# Recognizing a mixed acidic and nonpolar surface on a SET domain

A surface that mixes carboxylates with exposed nonpolar side chains poses two problems for a binder: it must cover the greasy patches, and it must offer polar partners to the charges it brings out of water. A SET domain-containing protein from Spongiibacteraceae presented such a surface to an antibody Fv. All structures and outcomes described here were computed by a structure prediction model, and real binding may differ.

Target: MAKCYQVGKSEIHGKGLFARQDIAQGALLGICATRAVNEAGLHTLTMSDGSLVDVTCSLKYINHHKSLNVIYYDDFSVVALRNISAGEELLHDYGDEWP

Starting Fv: VH: EVQLQQSGPELVKPGASVKMSCKASGYIFLLYDMHWVKQKPGQGLEWIGFIRTVIGVTKYNEKFKGKATLTSDKSSSTAYMELSSLTSKDSAVYYCARASRKSKALPYWGQGTTLTVSS VL: DVLMTQTPLSLPVSLGDQASISCRSSQSLLGSGGNYGLEWYLQKPGQSPKLLIYKASNRFSGVPDRFSGSGSGTDFTLKISRVEAEDLGVYYCFQSFQEPYTFGGGTKLEIK

Predicted complex (target, then binder):
Amino acid sequence: MAKCYQVGKSEIHGKGLFARQDIAQGALLGICATRAVNEAGLHTLTMSDGSLVDVTCSLKYINHHKSLNVIYYDDFSVVALRNISAGEELLHDYGDEWP
Amino acid sequence: EVQLQQSGPELVKPGASVKMSCKASGYIFLLYDMHWVKQKPGQGLEWIGFIRTVIGVTKYNEKFKGKATLTSDKSSSTAYMELSSLTSKDSAVYYCARASRKSKALPYWGQGTTLTVSS
Amino acid sequence: DVLMTQTPLSLPVSLGDQASISCRSSQSLLGSGGNYGLEWYLQKPGQSPKLLIYKASNRFSGVPDRFSGSGSGTDFTLKISRVEAEDLGVYYCFQSFQEPYTFGGGTKLEIK
């Protein structure tokens, strides 16, 4: 099955990830390939226990924005927060430790 | 101004079921898991479980499997808990509480729903 | 299940005293990334619990700086540097490290 996203040029930041098709709210976009790391870098997720992982697959290109439409979870899954139209940039919010 | 408004008190007979609600406002409902906690009168707190509202997946404390059922409705931003086969041991105040995205702490709580099970 | 043991069960104080509440877990609450899955809540009579401290030592938004959390491994402490009337109630520790999440038995902070 082809992935429902693709890498492209972002108006927000360098490369970005874009929906190739309409994506329904609650859909699983994918599971991140990751590598444990000791220091935060450009594509690092902070897990709930404080551990750091780099995303090593194309899901690393999801840019930060407060108008987020996807969520990363501790099991490395990426899930659609709302319906996402084909061509829309996929966005997440690193956020502060608290909302 | 995160708010969790729980349904009113319930007085029910043993053997019945009850479904209580927790209506969320002031935040994006699907972004956060909703937890449920039991407090018997004059006693401590027990974690019941949570629902991951974005996808409807649930996790339960084994003690409450078969007793509690967690659901949610994204269109009304409301989480529900149904308690079945009620006995006097189920008489308690029940809270909903919203988790943080970054930790498993519970920063926001509803006001509680009092359940009284009496013959 | 992780057992959470709070002491004392009751802590009588005078206003302005320092108060110290202990919480011990049956296993370490340290995550592999260095955070502790340990929270403190205050429940005043007739109210729902309110989050005070998360990750053992971080004050939640709006919590006065007279509250501080400390500890490591299995031993944790909540301190109140100068008790005020609005601090009275029951304090609970909570481990959020391992399911099922569990609360301590509570410590009632009350006037002598």

The prefixes H: and L: mark the binder's heavy and light chains, and target residues have none. Numbering is sequential along each chain.

In the starting model, CDR-H1 and CDR-H2 covered I71, Y73, V79 and L81. CDR-H3 reached the backbone of D93 and Y94 and joined the light chain around W98, while CDR-L1 met D49. Each design was made from, and compared with, the best so far, called the reference.

## The contact loops and the target's strands

L:S32E was predicted to impair binding. Serine had hydrogen-bonded to D49 through both backbone and side chain, whereas glutamate kept only the backbone bond. Placing a carboxylate beside another probably added repulsion.

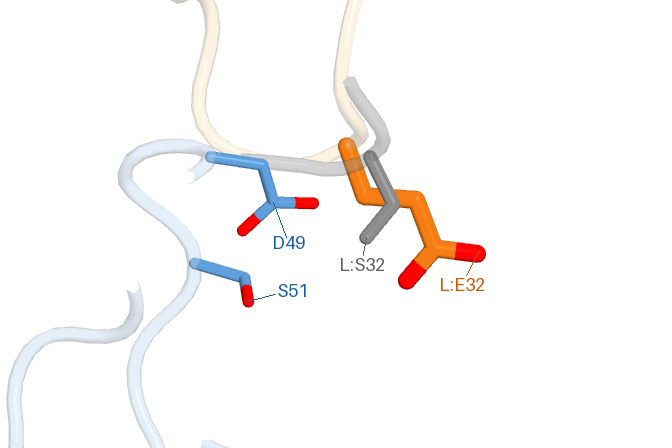
L:S32E near D49 and S51, with the old side chain gray, the new one orange and target residues blue. In every panel, a dashed line is a polar contact in that particular model; the discussion ignores those that don't recur across predictions.

H:K102R was disfavored by the calculation. Lysine's hydrogen bond to the Y94 backbone gave way to contact with E97 and a bond from arginine's backbone to S48. Neighboring H:R101 lost its bond to D93, and new CDR-L1 hydrogen bonds apparently did not compensate.

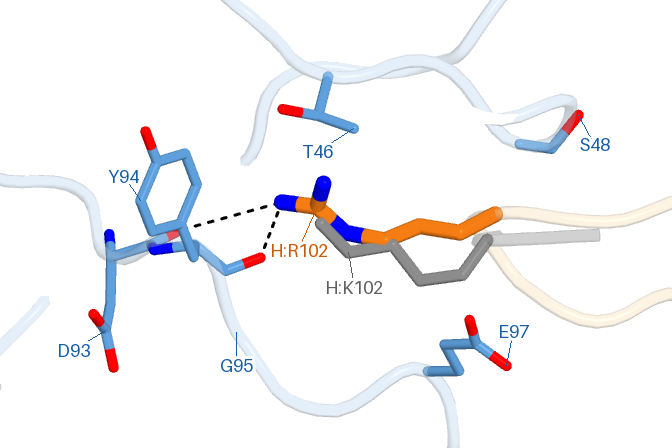
H:K102R near S48, D93, Y94 and E97, with the old binder laid onto the new pose.

H:I28R with H:P107M gave a poorer predicted binder. Isoleucine had rested against L81 and proline against W98, but the edited Fv could not be placed reliably. Either nonpolar contact may have mattered.

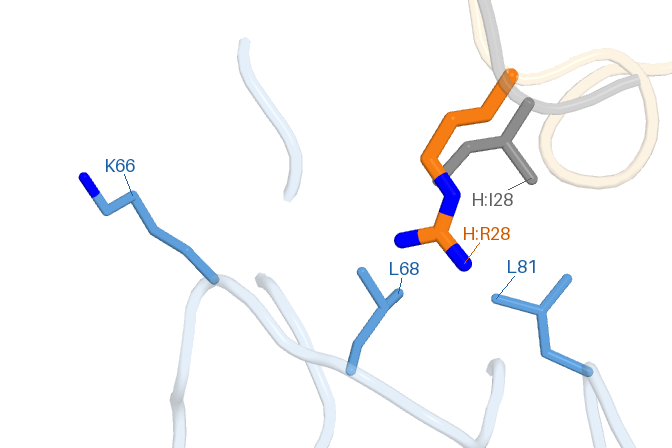
H:I28R near K66, L68 and L81.

H:L31I reduced predicted binding. Leucine had touched I71, and isoleucine reached both I71 and L81, so the contacts did not explain the decline.

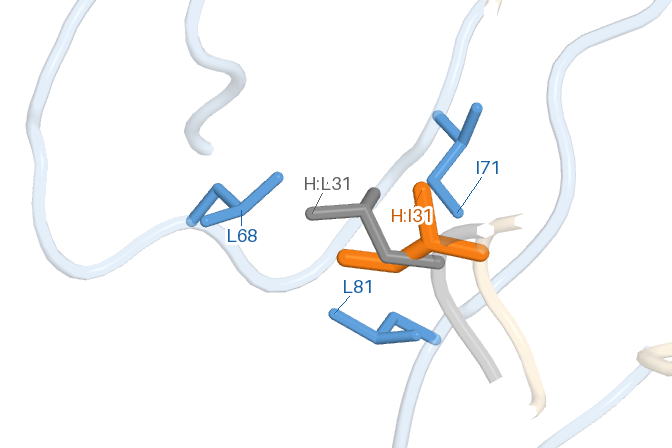
H:L31I near L68, I71 and L81.

L:G33A was strongly disfavored by the calculation. Glycine had only grazed D49, G50 and S51, yet adding a methyl group left no dependable binding geometry. The loop may have needed glycine's small size or backbone freedom in this arrangement.

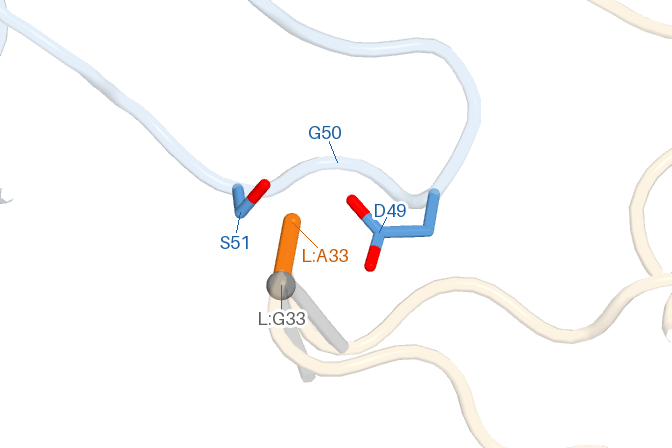
L:G33A laid onto the earlier pose, near D49, G50 and S51.

H:I55D was predicted to improve binding greatly, and this design became the reference. Aspartate kept the contact with G26 and added V79. Nearby, H:R52 gained a salt bridge to D75 and a hydrogen bond to S77. Farther away, H:K104 met S48, while L:S32 and L:N35 lost their bonds to D49. The aspartate may have acted indirectly, helping to orient H:R52 toward its polar partners.

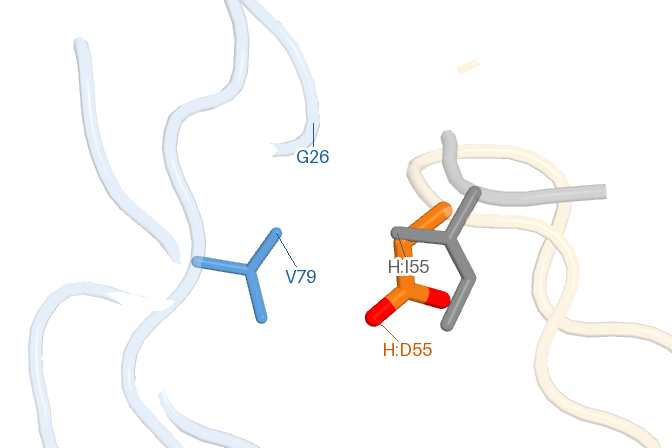
H:I55D beside G26 and V79.

H:K102S left predicted binding about unchanged and was not kept. In the new reference, lysine lay along Y94, G95 and E97 and bonded to the G95 backbone. Serine merely brushed M47 and S48, suggesting that those contacts contributed little on balance.

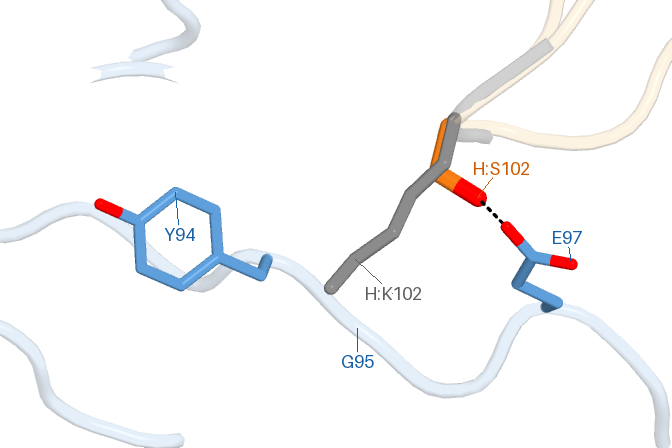
H:K102S near Y94, G95 and E97.

The predicted effect of L:G31S was neutral, so glycine stayed. Serine turned a glancing approach to D49 and G50 into closer contact with G50 and a hydrogen bond to its backbone. Such a bond may only repay the cost of displacing water.

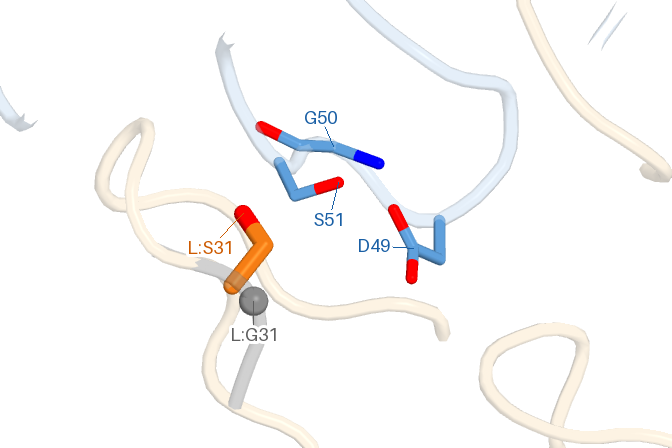
L:G31S near D49, G50 and S51.

## Heavy-chain loops around Y73 and the aspartates

H:D55P sharply reduced predicted binding. Proline scarcely reached G26 and V79, H:R52 lost its bond to S77, and H:V54 lost both its backbone bond to Q25 and its contact with Y73. Gains elsewhere, including a salt bridge from H:R52 to D74, did not offset this. Proline's constrained backbone plausibly distorted CDR-H2.

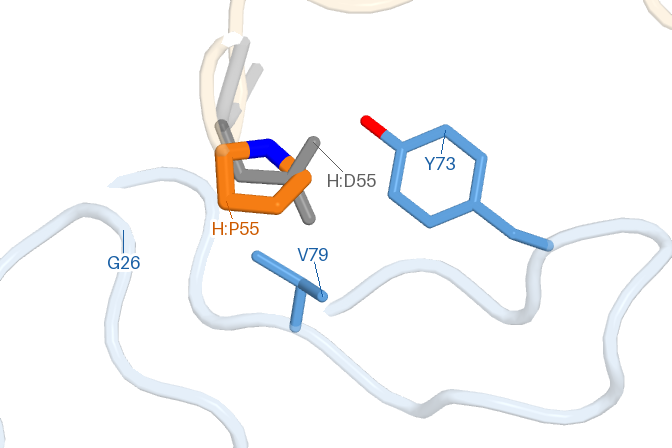
H:D55P near G26, Y73 and V79.

H:R52Y gave a far poorer predicted binder. Arginine had lain against Y73 while pairing with D75 and bonding to S77, and with tyrosine no credible complex emerged. An aromatic ring can cover another ring, but it cannot supply the charge for a salt bridge.

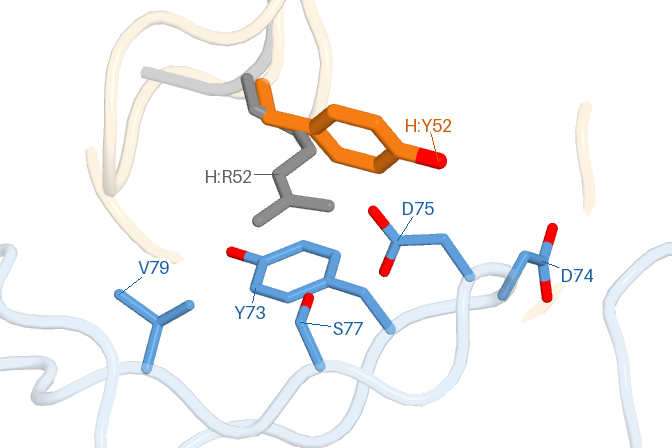
H:R52Y laid onto the earlier pose, near Y73, D75 and S77.

H:K102P with H:K104R was favored by the calculation, and both edits entered the reference. Proline gave up lysine's bond to G95 and lightly touched T46, S48, Y94 and E97. Arginine preserved the S48 contact and the D74 salt bridge. Elsewhere, D96 gained a hydrogen bond from H:Y32 and a salt bridge from H:R98, while L:F60 left W98. A reshaped CDR-H3 may have improved access to D96, though neither edit could be credited alone.

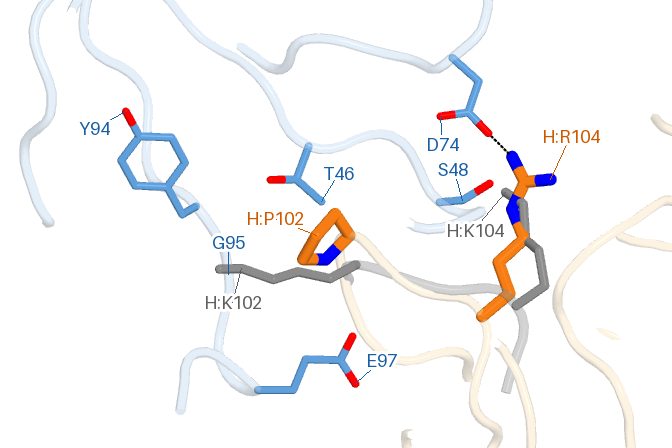
H:K102P and H:K104R near T46, S48, D74, Y94 and E97.

With H:L31T, predicted binding was essentially unchanged, and leucine was retained. Leucine by then contacted I71 and L81, which the smaller, more polar threonine only skimmed. Close coverage of this patch by this position seemed dispensable.

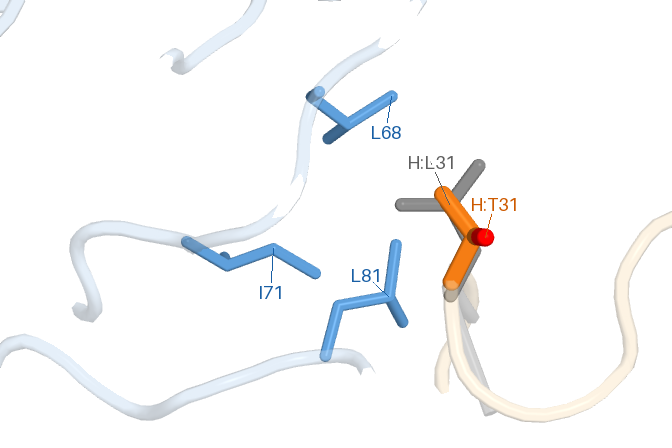
H:L31T near L68, I71 and L81.

H:Y32M with H:R52Q had a strongly negative predicted effect. Methionine lacked the hydroxyl suited to bonding with D96, glutamine lacked the charge that paired with D75, and the Fv found no reliable placement. The result fitted a need for H:R52 without isolating it.

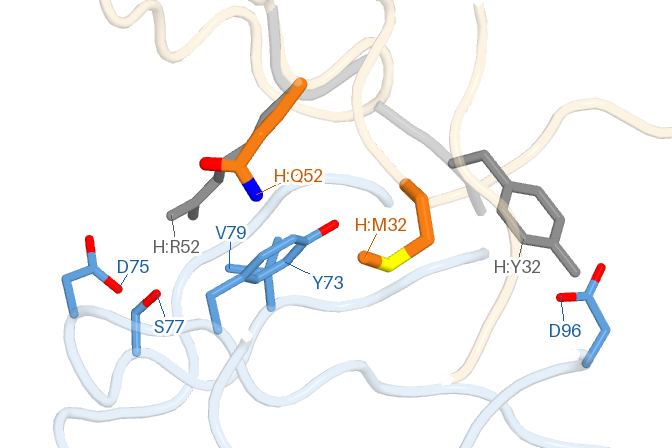
H:Y32M and H:R52Q laid onto the earlier pose, near Y73, D75, S77 and D96.

## CDR-L1 beside G50

L:G33Y was predicted to impair binding. Glycine had formed a backbone-to-backbone hydrogen bond with G50, and tyrosine leaned on L52 instead. Although H:R101 gained contact with G95 and L:Y36 with G50, the close backbone approach that glycine allowed was probably worth more.

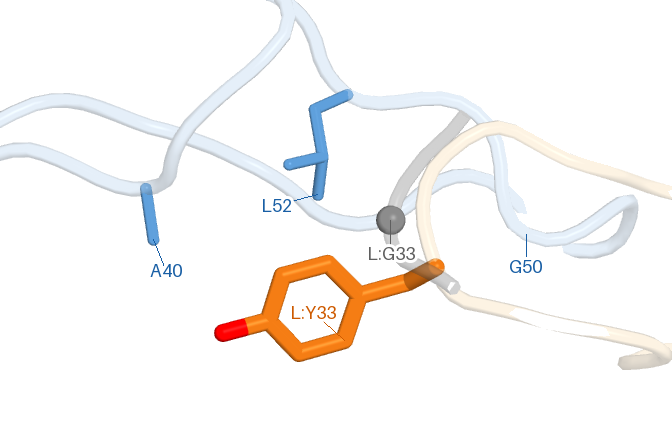
L:G33Y near A40, G50 and L52.

L:N35T improved predicted binding and was carried into the reference. Asparagine no longer had a persistent target contact, and threonine only grazed G50. The contacts did not explain the gain, although a β-branched side chain might have steadied the loop.

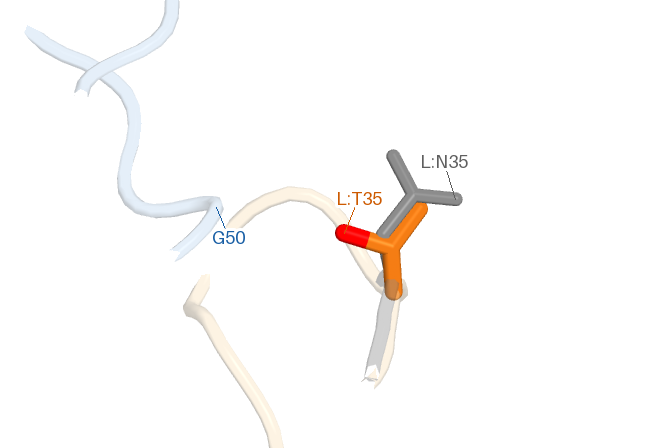
L:N35T beside G50.

## The aromatic patches and their polar neighbors

H:R52W with L:F60V was heavily disfavored by the calculation. The edits removed the arginine that engaged Y73, D75 and S77, along with a phenylalanine that was again touching W98. No trustworthy complex was obtained. Earlier designs pointed to the arginine as the likelier cause, but the valine could have contributed.

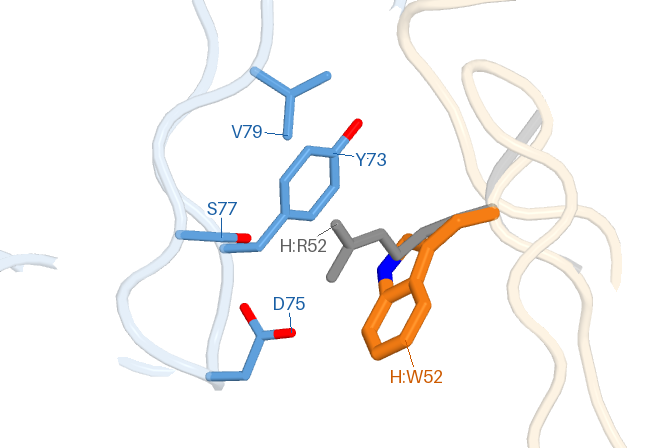
H:R52W laid onto the earlier pose, near Y73, D75, S77 and V79.

L:Y54F made little difference to predicted binding and was not adopted. Tyrosine had rested on W98, whereas phenylalanine held no lasting contact. The other residues around W98 may have sufficed.

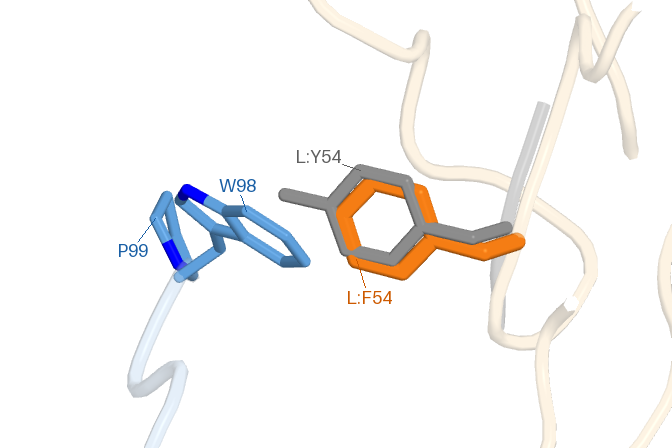
L:Y54F near W98 and P99.

H:R104H with H:P107V had a roughly neutral predicted effect, leaving the reference in place. Histidine kept the S48 contact but lost the D74 salt bridge, and valine did not maintain proline's contact with W98. A new hydrogen bond from H:S100 to D96 may have balanced these losses.

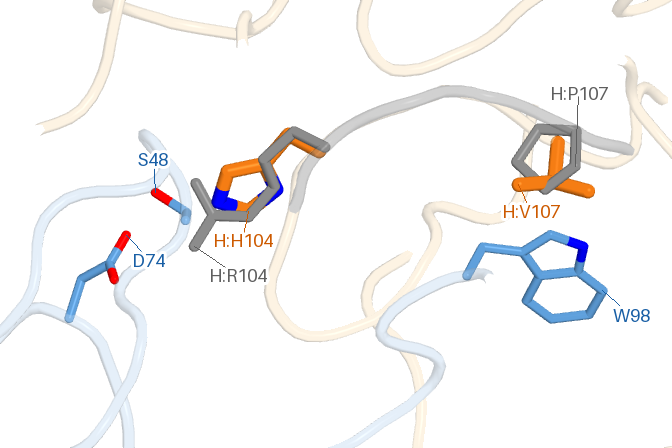
H:R104H and H:P107V near S48, D74 and W98.

## The interface as a whole

The best design carried H:I55D, H:K102P, H:K104R and L:N35T. It was a far better predicted binder than the starting Fv, and its interface was modelled with confidence.

Best design: VH: EVQLQQSGPELVKPGASVKMSCKASGYIFLLYDMHWVKQKPGQGLEWIGFIRTVDGVTKYNEKFKGKATLTSDKSSSTAYMELSSLTSKDSAVYYCARASRPSRALPYWGQGTTLTVSS VL: DVLMTQTPLSLPVSLGDQASISCRSSQSLLGSGGTYGLEWYLQKPGQSPKLLIYKASNRFSGVPDRFSGSGSGTDFTLKISRVEAEDLGVYYCFQSFQEPYTFGGGTKLEIK

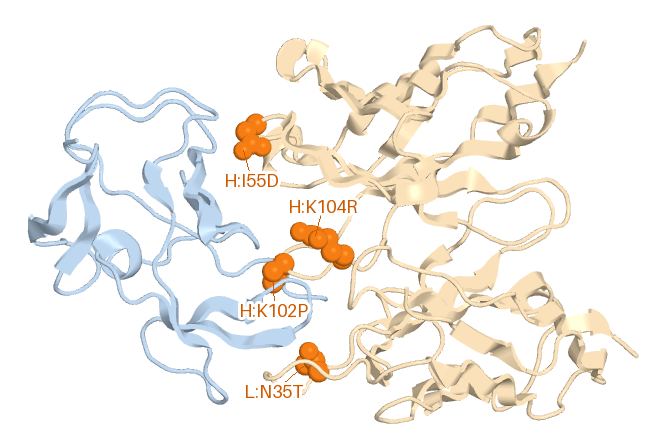
The whole final complex, with the target pale blue, the binder pale orange and side chains that differ from the start as orange spheres.

Above all, the predictions favored arginine at H:52, where one side chain covered Y73 and supplied partners for D75 and S77. Every design that replaced it fared far worse, though only tyrosine was tested alone. Aspartate at H:55 accompanied this network and was much preferred to isoleucine or proline, while H:V54 provided nonpolar cover for Y73 and V79.

In CDR-H3, the predictions favored proline at H:102 together with arginine at H:104, in an interface where H:R101 paired with D93 and H:Y32 bonded to D96. In CDR-L1, they favored glycine at L:33, against the G50 backbone, and threonine at L:35. Individual contacts from H:31 to I71 and L81, and from L:54 to W98, appeared more forgiving.

The changes to avoid, by these predictions, were removing the charge at H:52, placing proline at H:55, adding a side chain at L:33 and setting a carboxylate against D49. Extra contacts alone did not ensure better predicted binding, which seemed to depend more on loops that presented cations and hydrogen-bond donors to the target's aspartates.